Engineer: The target is a bacterial polymerase nucleotidyl transferase domain-containing protein.

Target sequence: MAAEKTKLIKTIDKFIKETNKRFAIKRVVLFGSFVDGRYKKYSDIDLAVVSDGFKNMNYFDRLVALGTIAWKTKTTEIEALGFTEKEYKKADDMDILGEIKKNGKIIYENTALYRRNKDSAK

Starting minibinder: MSIEELKEELEKVAEIISKIFSDVDFSDEDEEKIRELEKKIDELVAKAEKINPASFFRQVLKILNEIVRLMMENEPFREEFEEIAEEMR

Co-folded model of the target and the binder:
Amino acid sequence: MAAEKTKLIKTIDKFIKETNKRFAIKRVVLFGSFVDGRYKKYSDIDLAVVSDGFKNMNYFDRLVALGTIAWKTKTTEIEALGFTEKEYKKADDMDILGEIKKNGKIIYENTALYRRNKDSAK
Amino acid sequence: MSIEELKEELEKVAEIISKIFSDVDFSDEDEEKIRELEKKIDELVAKAEKINPASFFRQVLKILNEIVRLMMENEPFREEFEEIAEEMR
Repeated sequence: MAAEKTKLIKTIDKFIKETNKRFAIKRVVLFGSFVDGRYKKYSDIDLAVVSDGFKNMNYFDRLVALGTIAWKTKTTEIEALGFTEKEYKKADDMDILGEIKKNGKIIYENTALYRRNKDSAK
Repeated sequence: MSIEELKEELEKVAEIISKIFSDVDFSDEDEEKIRELEKKIDELVAKAEKINPASFFRQVLKILNEIVRLMMENEPFREEFEEIAEEMR
């Protein structure tokens, strides 16, 4: 149990590091079966990756790009969806991202992007 | 991505997979995997409006990620999938 949680954290960190090189990650939300019953569903790690690097990509191309990163980093337990910040903020209960926001857990946030936005308000 | 938009994406993917079989000879093992994916897609589309949204979204995600894994593991499948998807745009 403790060893499995440590491996999970390392797997997610490895994926996030590599993804951040191609897509400046605003935040990552953990959702799905891991949130519902982690010890029973540990084999699949569902992530929503929020980045404006996806702006001109359709949803399937985002999935392929994120899946390619998972494949190259040997973190294929990770099943990641990509969304823009605009999509994340506009999502409601009527779509898949709304469900993710409601039931998911933010596990990563890039404070540098938040800090810059606050400063520009002045 | 609404339930209806995700149904439409799944239907497009199923159409692409069906066309791939016209152009690529797979091993029996690979053909069985791809046929299982086709069946999962058809079953999920058929029940999309009968199950709760969270269950539908999770099953869609799982299927789409199985397709991505197949694309990474099977270059003939990936090449033909990408070619057909481009033609359908």

Analyst: Every structure and binding outcome here comes from computer modelling, with nothing measured.

Engineer: The first trial makes L6K and F81G in the binder. What happens?

Analyst: The variant is predicted to bind far worse, and the model cannot place it reliably. L6, in helix 1, lay against the target's I96, and F81, in helix 4, against the target's F60. Lysine brings charge to a greasy contact and glycine removes an aromatic ring, so either could be responsible. The starting design remains the incumbent.

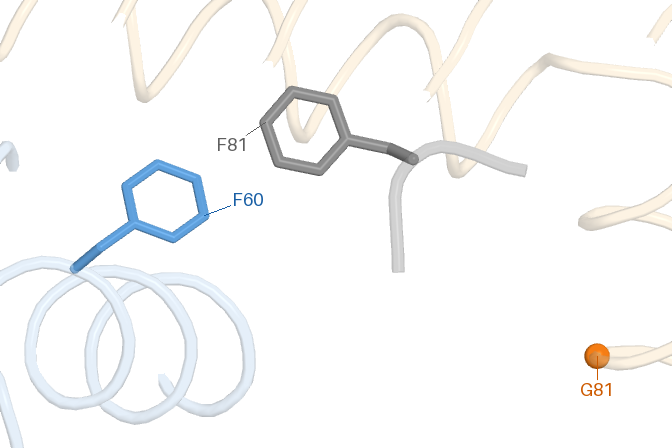
F81G beside the target's F60, with the variant overlaid on the earlier pose, the old side chain in gray, the new in orange and the target in blue. In every panel, a dashed line is a polar contact in that particular model; a bond that most other predictions lack is treated as absent in the text.

Engineer: What about S27A?

Analyst: Predicted binding is about the same, so the incumbent stays. Neither residue at this loop position keeps contact with the target, which probably makes the lost hydroxyl unimportant. Elsewhere, the binder's F57 trades the target's D95 for I100.

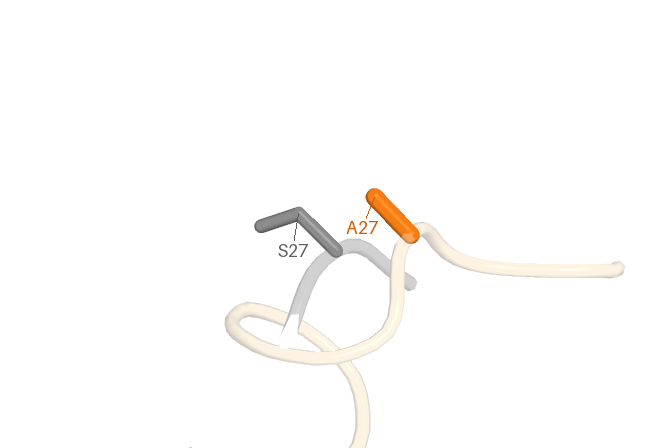
S27A, with no target residue near enough to draw.

Engineer: And E9D, in helix 1?

Analyst: It comes out roughly level and is not kept. Glutamate had no lasting contact, and the shorter aspartate, with the same charge, only grazes the target's Y59 and F60. The binder's F57 exchanges the target's D95 for L81, and its V68 loses L63, with no evident net benefit.

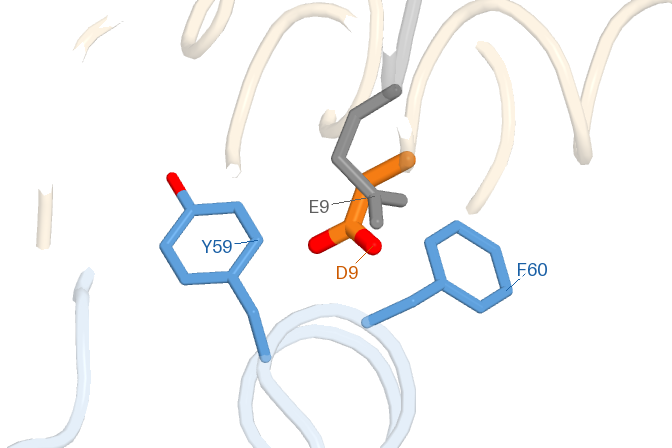
E9D with the target's Y59 and F60.

Engineer: How does V68M fare, in helix 3?

Analyst: It is a poorer predicted binder and is dropped. Valine nestled against L63, V64 and G67 on a target helix, while methionine retains only G67, although the binder's R69 gains a salt bridge to the target's D44. I infer that a compact side chain fits this patch better than a long one.

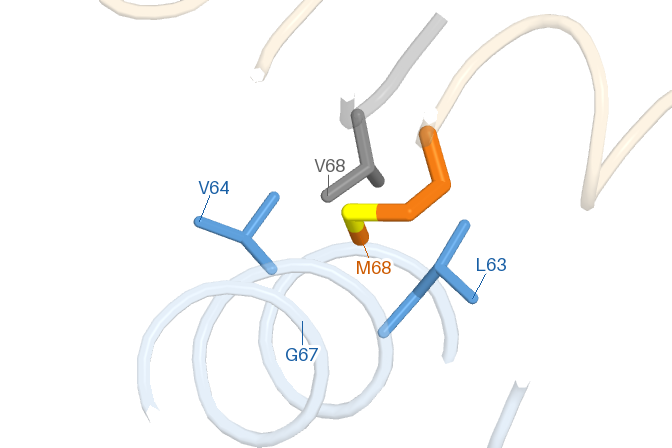
V68M with the target's L63, V64 and G67.

Engineer: F57M puts methionine elsewhere on that helix. What is the outcome?

Analyst: This one is predicted to bind better and becomes the incumbent. Phenylalanine touched the target's D95, I96 and E99, and methionine keeps D95 and I96. The binder's L61 loses the target's F31, but in helix 1, L6 and E9 now rest against the target's Y59, and E9 hydrogen-bonds to its backbone. Replacing a rigid ring with a flexible hydrophobic chain may let the whole binder settle differently.

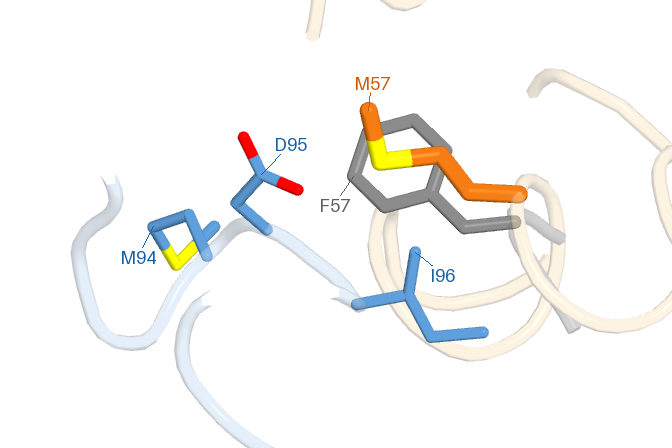
F57M with the target's M94, D95 and I96, the old binder overlaid on the new pose.

Engineer: Next, I3V and E5G together?

Analyst: The pair comes out ahead in the prediction, and both mutations carry forward. Position 3, in helix 1, stays clear of the target with either residue. Nearby, E5 brushed the target's Y59, and glycine gives that up. These contacts don't explain the gain, and neither mutation can be credited alone.

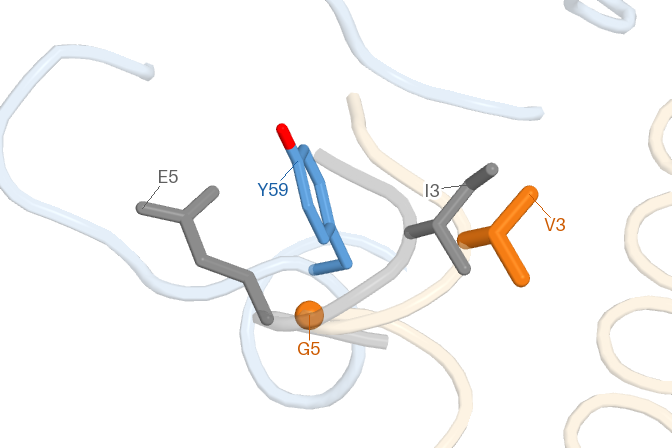
E5G and I3V with the target's Y59.

Engineer: What do S2R and P53T do?

Analyst: They make a poorer predicted binder, so the incumbent stands. S2, in the opening loop, lightly touched the target's Y59, and P53, in helix 3, leaned on the target's M94. Neither replacement holds a contact, and the salt bridge from the binder's R69 to the target's D44 goes too. Losing proline's nonpolar ring against methionine may matter, but so may the bulkier arginine.

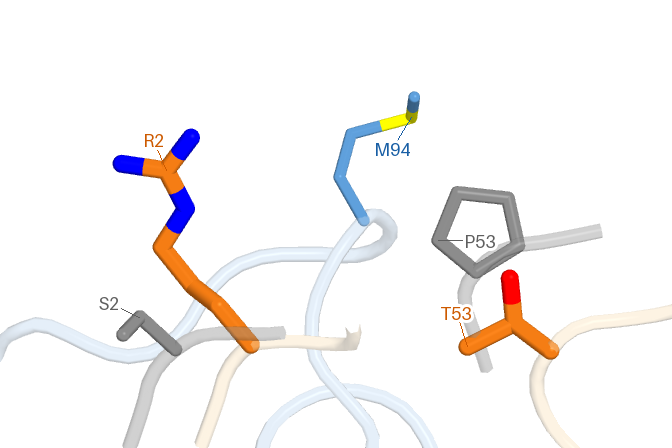
S2R and P53T with the target's M94.

Engineer: How about E9R with R58V?

Analyst: That variant falls far behind in the prediction and is discarded. In the incumbent, E9 lies against the target's N58 and Y59 and hydrogen-bonds to the backbone of Y59 and F60. Arginine loses all of this, plausibly because it cannot accept bonds from backbone NH groups as a carboxylate can.

R58, in helix 3, covered the target's I96 and formed a salt bridge with E99, whereas valine merely skims F31 and I96. The binder's M1 also lets go of the target's Y59 and F83. New contacts with the target's F60, L63 and V64 apparently don't compensate, though the two mutations' effects can't be separated.

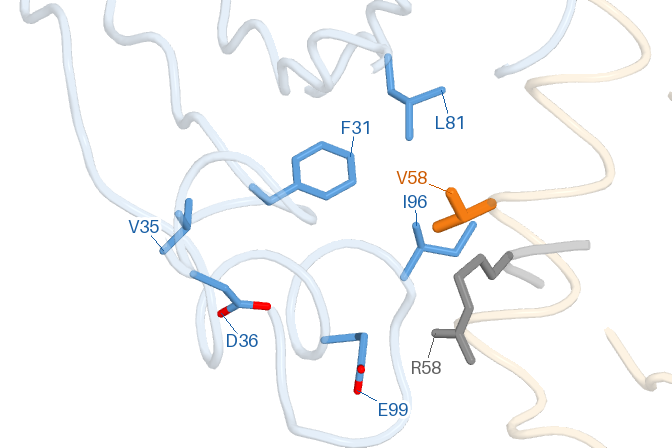
R58V with the target's F31, V35, D36, L81, I96 and E99.

Engineer: What happens with R78D, in helix 4?

Analyst: It is predicted to bind far worse, with no trustworthy placement on the target, and is not kept. Arginine only brushed the target's V64 and T68, too little to explain such a drop. Its length or positive charge may matter in a way the contacts don't show.

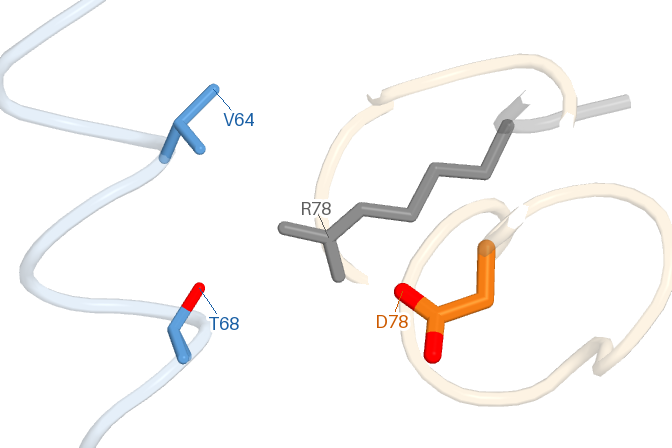
R78D with the target's V64 and T68.

Engineer: And R78P at the same position?

Analyst: This is also a far poorer predicted binder, so arginine stays. The model finds no dependable arrangement to compare with those light contacts at V64 and T68. Proline can disrupt a helix, but the explanation shared with aspartate would be the loss of arginine itself.

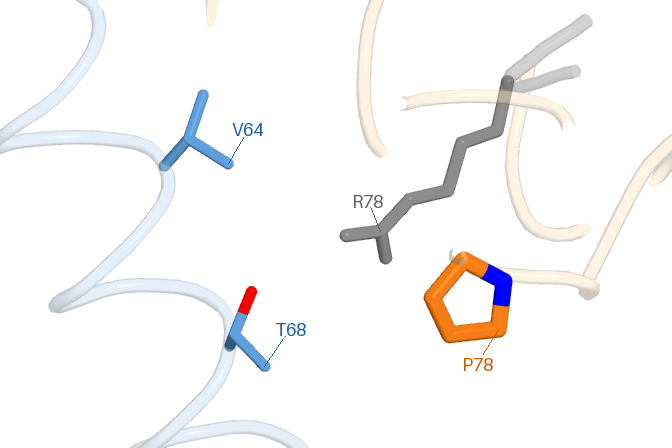
R78P with the target's V64 and T68, the variant overlaid on the earlier pose.

Engineer: Where do M1L and V13A land?

Analyst: Behind the incumbent in the prediction, so neither is kept. At the binder's tip, leucine preserves methionine's contacts with the target's Y59 and F83, but the backbone hydrogen bond to Y59 disappears. In helix 1, V13 touched the target's F60, which alanine seems too short to reach. Either loss could contribute.

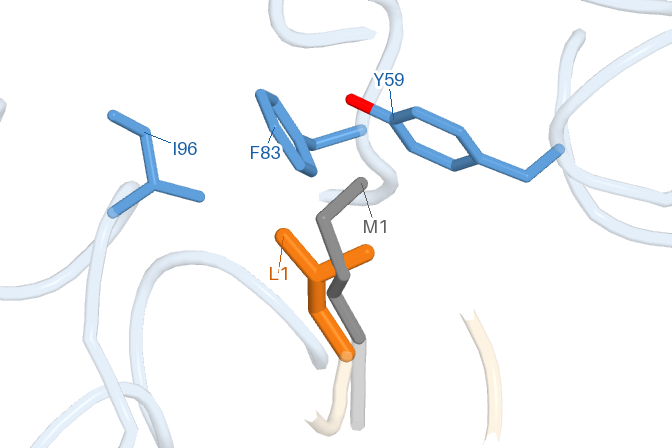
M1L with the target's Y59, F83 and I96.

Engineer: What if E9D returns, now with N65L?

Analyst: The combination is a better predicted binder and becomes the incumbent. D9 keeps the hydrogen bonds to the backbone of the target's Y59 and F60, still touches N58, and shifts its packing from Y59 to F60. In helix 3, N65 only skimmed the target's L63, E79 and L81, while leucine sits against E79, perhaps along the nonpolar part of its side chain.

The binder's S2 takes over from M1 in bonding to the Y59 backbone, and R78 gains a hydrogen bond to the target's T68. The binder's K62 loses a salt bridge to E79, and R69 a bond to the target's T76 backbone. E9D alone was neutral, but in a different background, so I can't assign the gain to N65L.

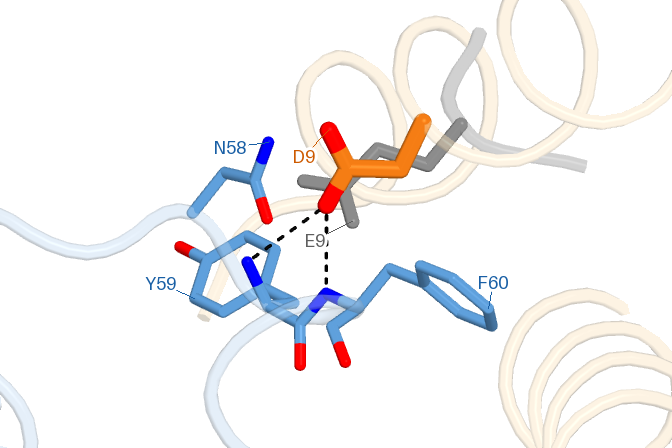
E9D with the target's N58, Y59 and F60.

Engineer: How does M72L do, in helix 3?

Analyst: The prediction is essentially unchanged, and the incumbent stays. Leucine keeps methionine's contacts with the target's T68 and W71 and adds G67. The binder's L65 picks up the target's L63, while R78 loses its bond to T68. Either hydrophobic side chain seems to suit the tryptophan.

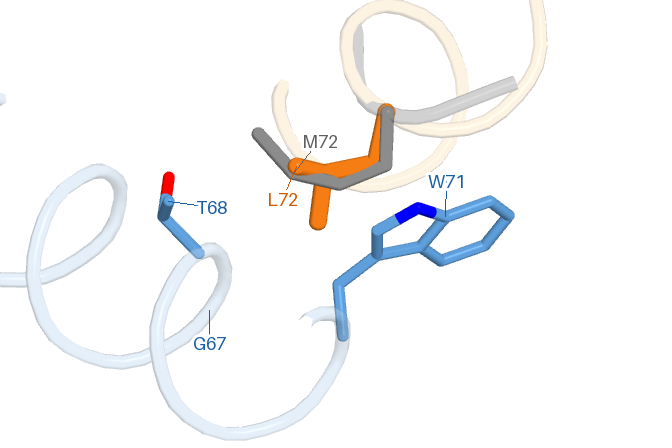
M72L with the target's G67, T68 and W71.

Engineer: What about M71V plus R78V?

Analyst: The variant is predicted to bind far worse and has no reliable docked position, so it is dropped. M71, in helix 3, spanned the target's F60 and V64, and R78 bonded to T68. Valine has neither methionine's reach nor arginine's hydrogen-bonding group. Other R78 replacements did as badly alone, so this says little about M71V itself.

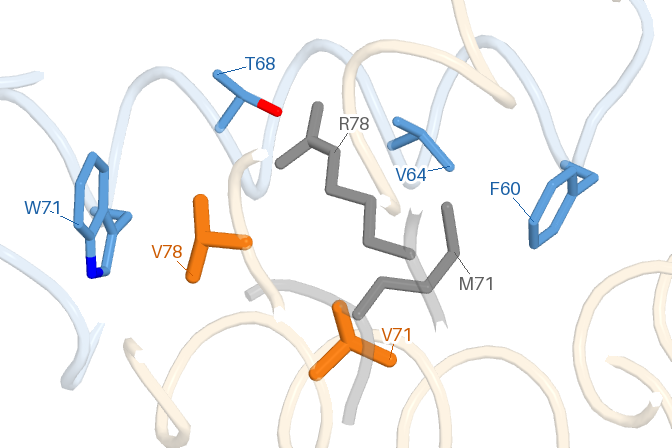
M71V and R78V with the target's F60, V64, T68 and W71.

Engineer: And A54I with V68Y, both in helix 3?

Analyst: They come out far behind in the prediction and are not kept. A54 only grazed the target's M94, while V68 fitted against F60, L63 and V64. The new pose is too uncertain to read. Crowding by tyrosine would agree with the V68M result, but the larger isoleucine could also interfere.

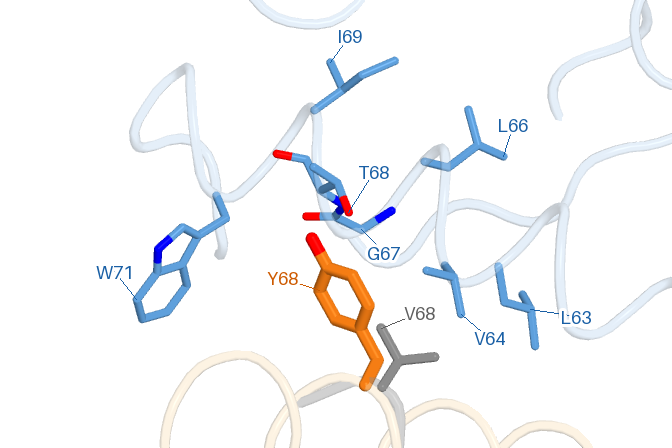
V68Y with the target's L63, V64, L66, G67, T68, I69 and W71, the variant overlaid on the earlier pose.

Engineer: What does K19V do together with M72L?

Analyst: Predicted binding stays about level, and the incumbent holds. Position 19, in helix 1, doesn't engage the target as lysine or valine. L72 again adds the target's G67 to T68 and W71, with the same shifts at the binder's L65 and R78. Since M72L alone was neutral, K19V appears to matter little.

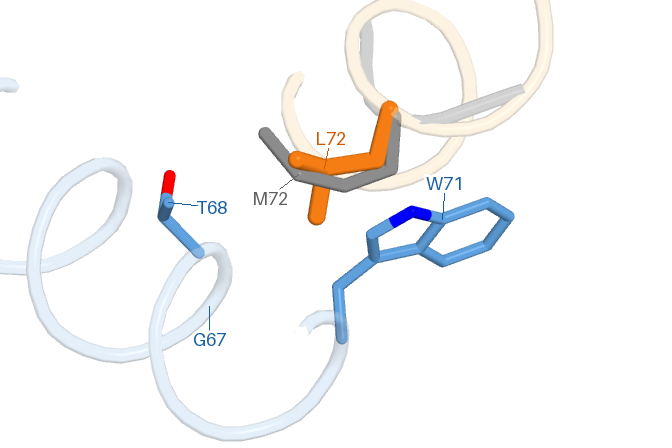
M72L with the target's G67, T68 and W71.

Engineer: Which design is best overall?

Analyst: The one carrying I3V, E5G, E9D, F57M and N65L. It is predicted to bind far better than the start, with a confidently modelled interface.

Its sequence is: MSVEGLKEDLEKVAEIISKIFSDVDFSDEDEEKIRELEKKIDELVAKAEKINPASFMRQVLKILLEIVRLMMENEPFREEFEEIAEEMR

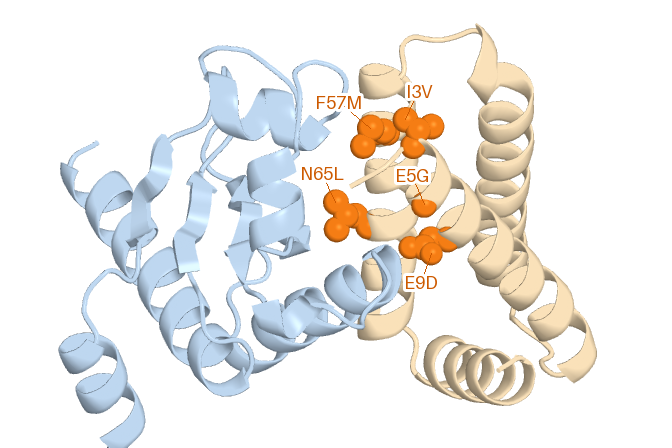
The whole final complex, with the target pale blue, the binder pale orange and side chains that differ from the start as orange spheres.

Engineer: So what does this target want from a binder?

Analyst: The predictions favor hydrophobic cover over the target's F60, L63 and V64, supplied by the binder's V13, L64, I67, V68, M71 and F81, with a compact residue at 68. Beside that patch, they favor an acidic side chain at binder position 9 to meet the backbone of Y59 and F60, while the binder's M1, S2 and L6 gather around Y59.

Methionine is preferred to phenylalanine at binder position 57, against the target's I96, and either methionine or leucine serves at 72, against W71. The binder's L61 covers the target's L81, and L65 meets E79. Arginines supply polar links, from the binder's R58 to E99, R69 to E79 and R78 to T68.

The clearest things to avoid are replacing R78 and enlarging V68. On the weaker evidence of paired mutations, the predictions also discourage a positive charge at 6 or 9, removing R58, and shrinking the hydrophobic side chains around the target's F60.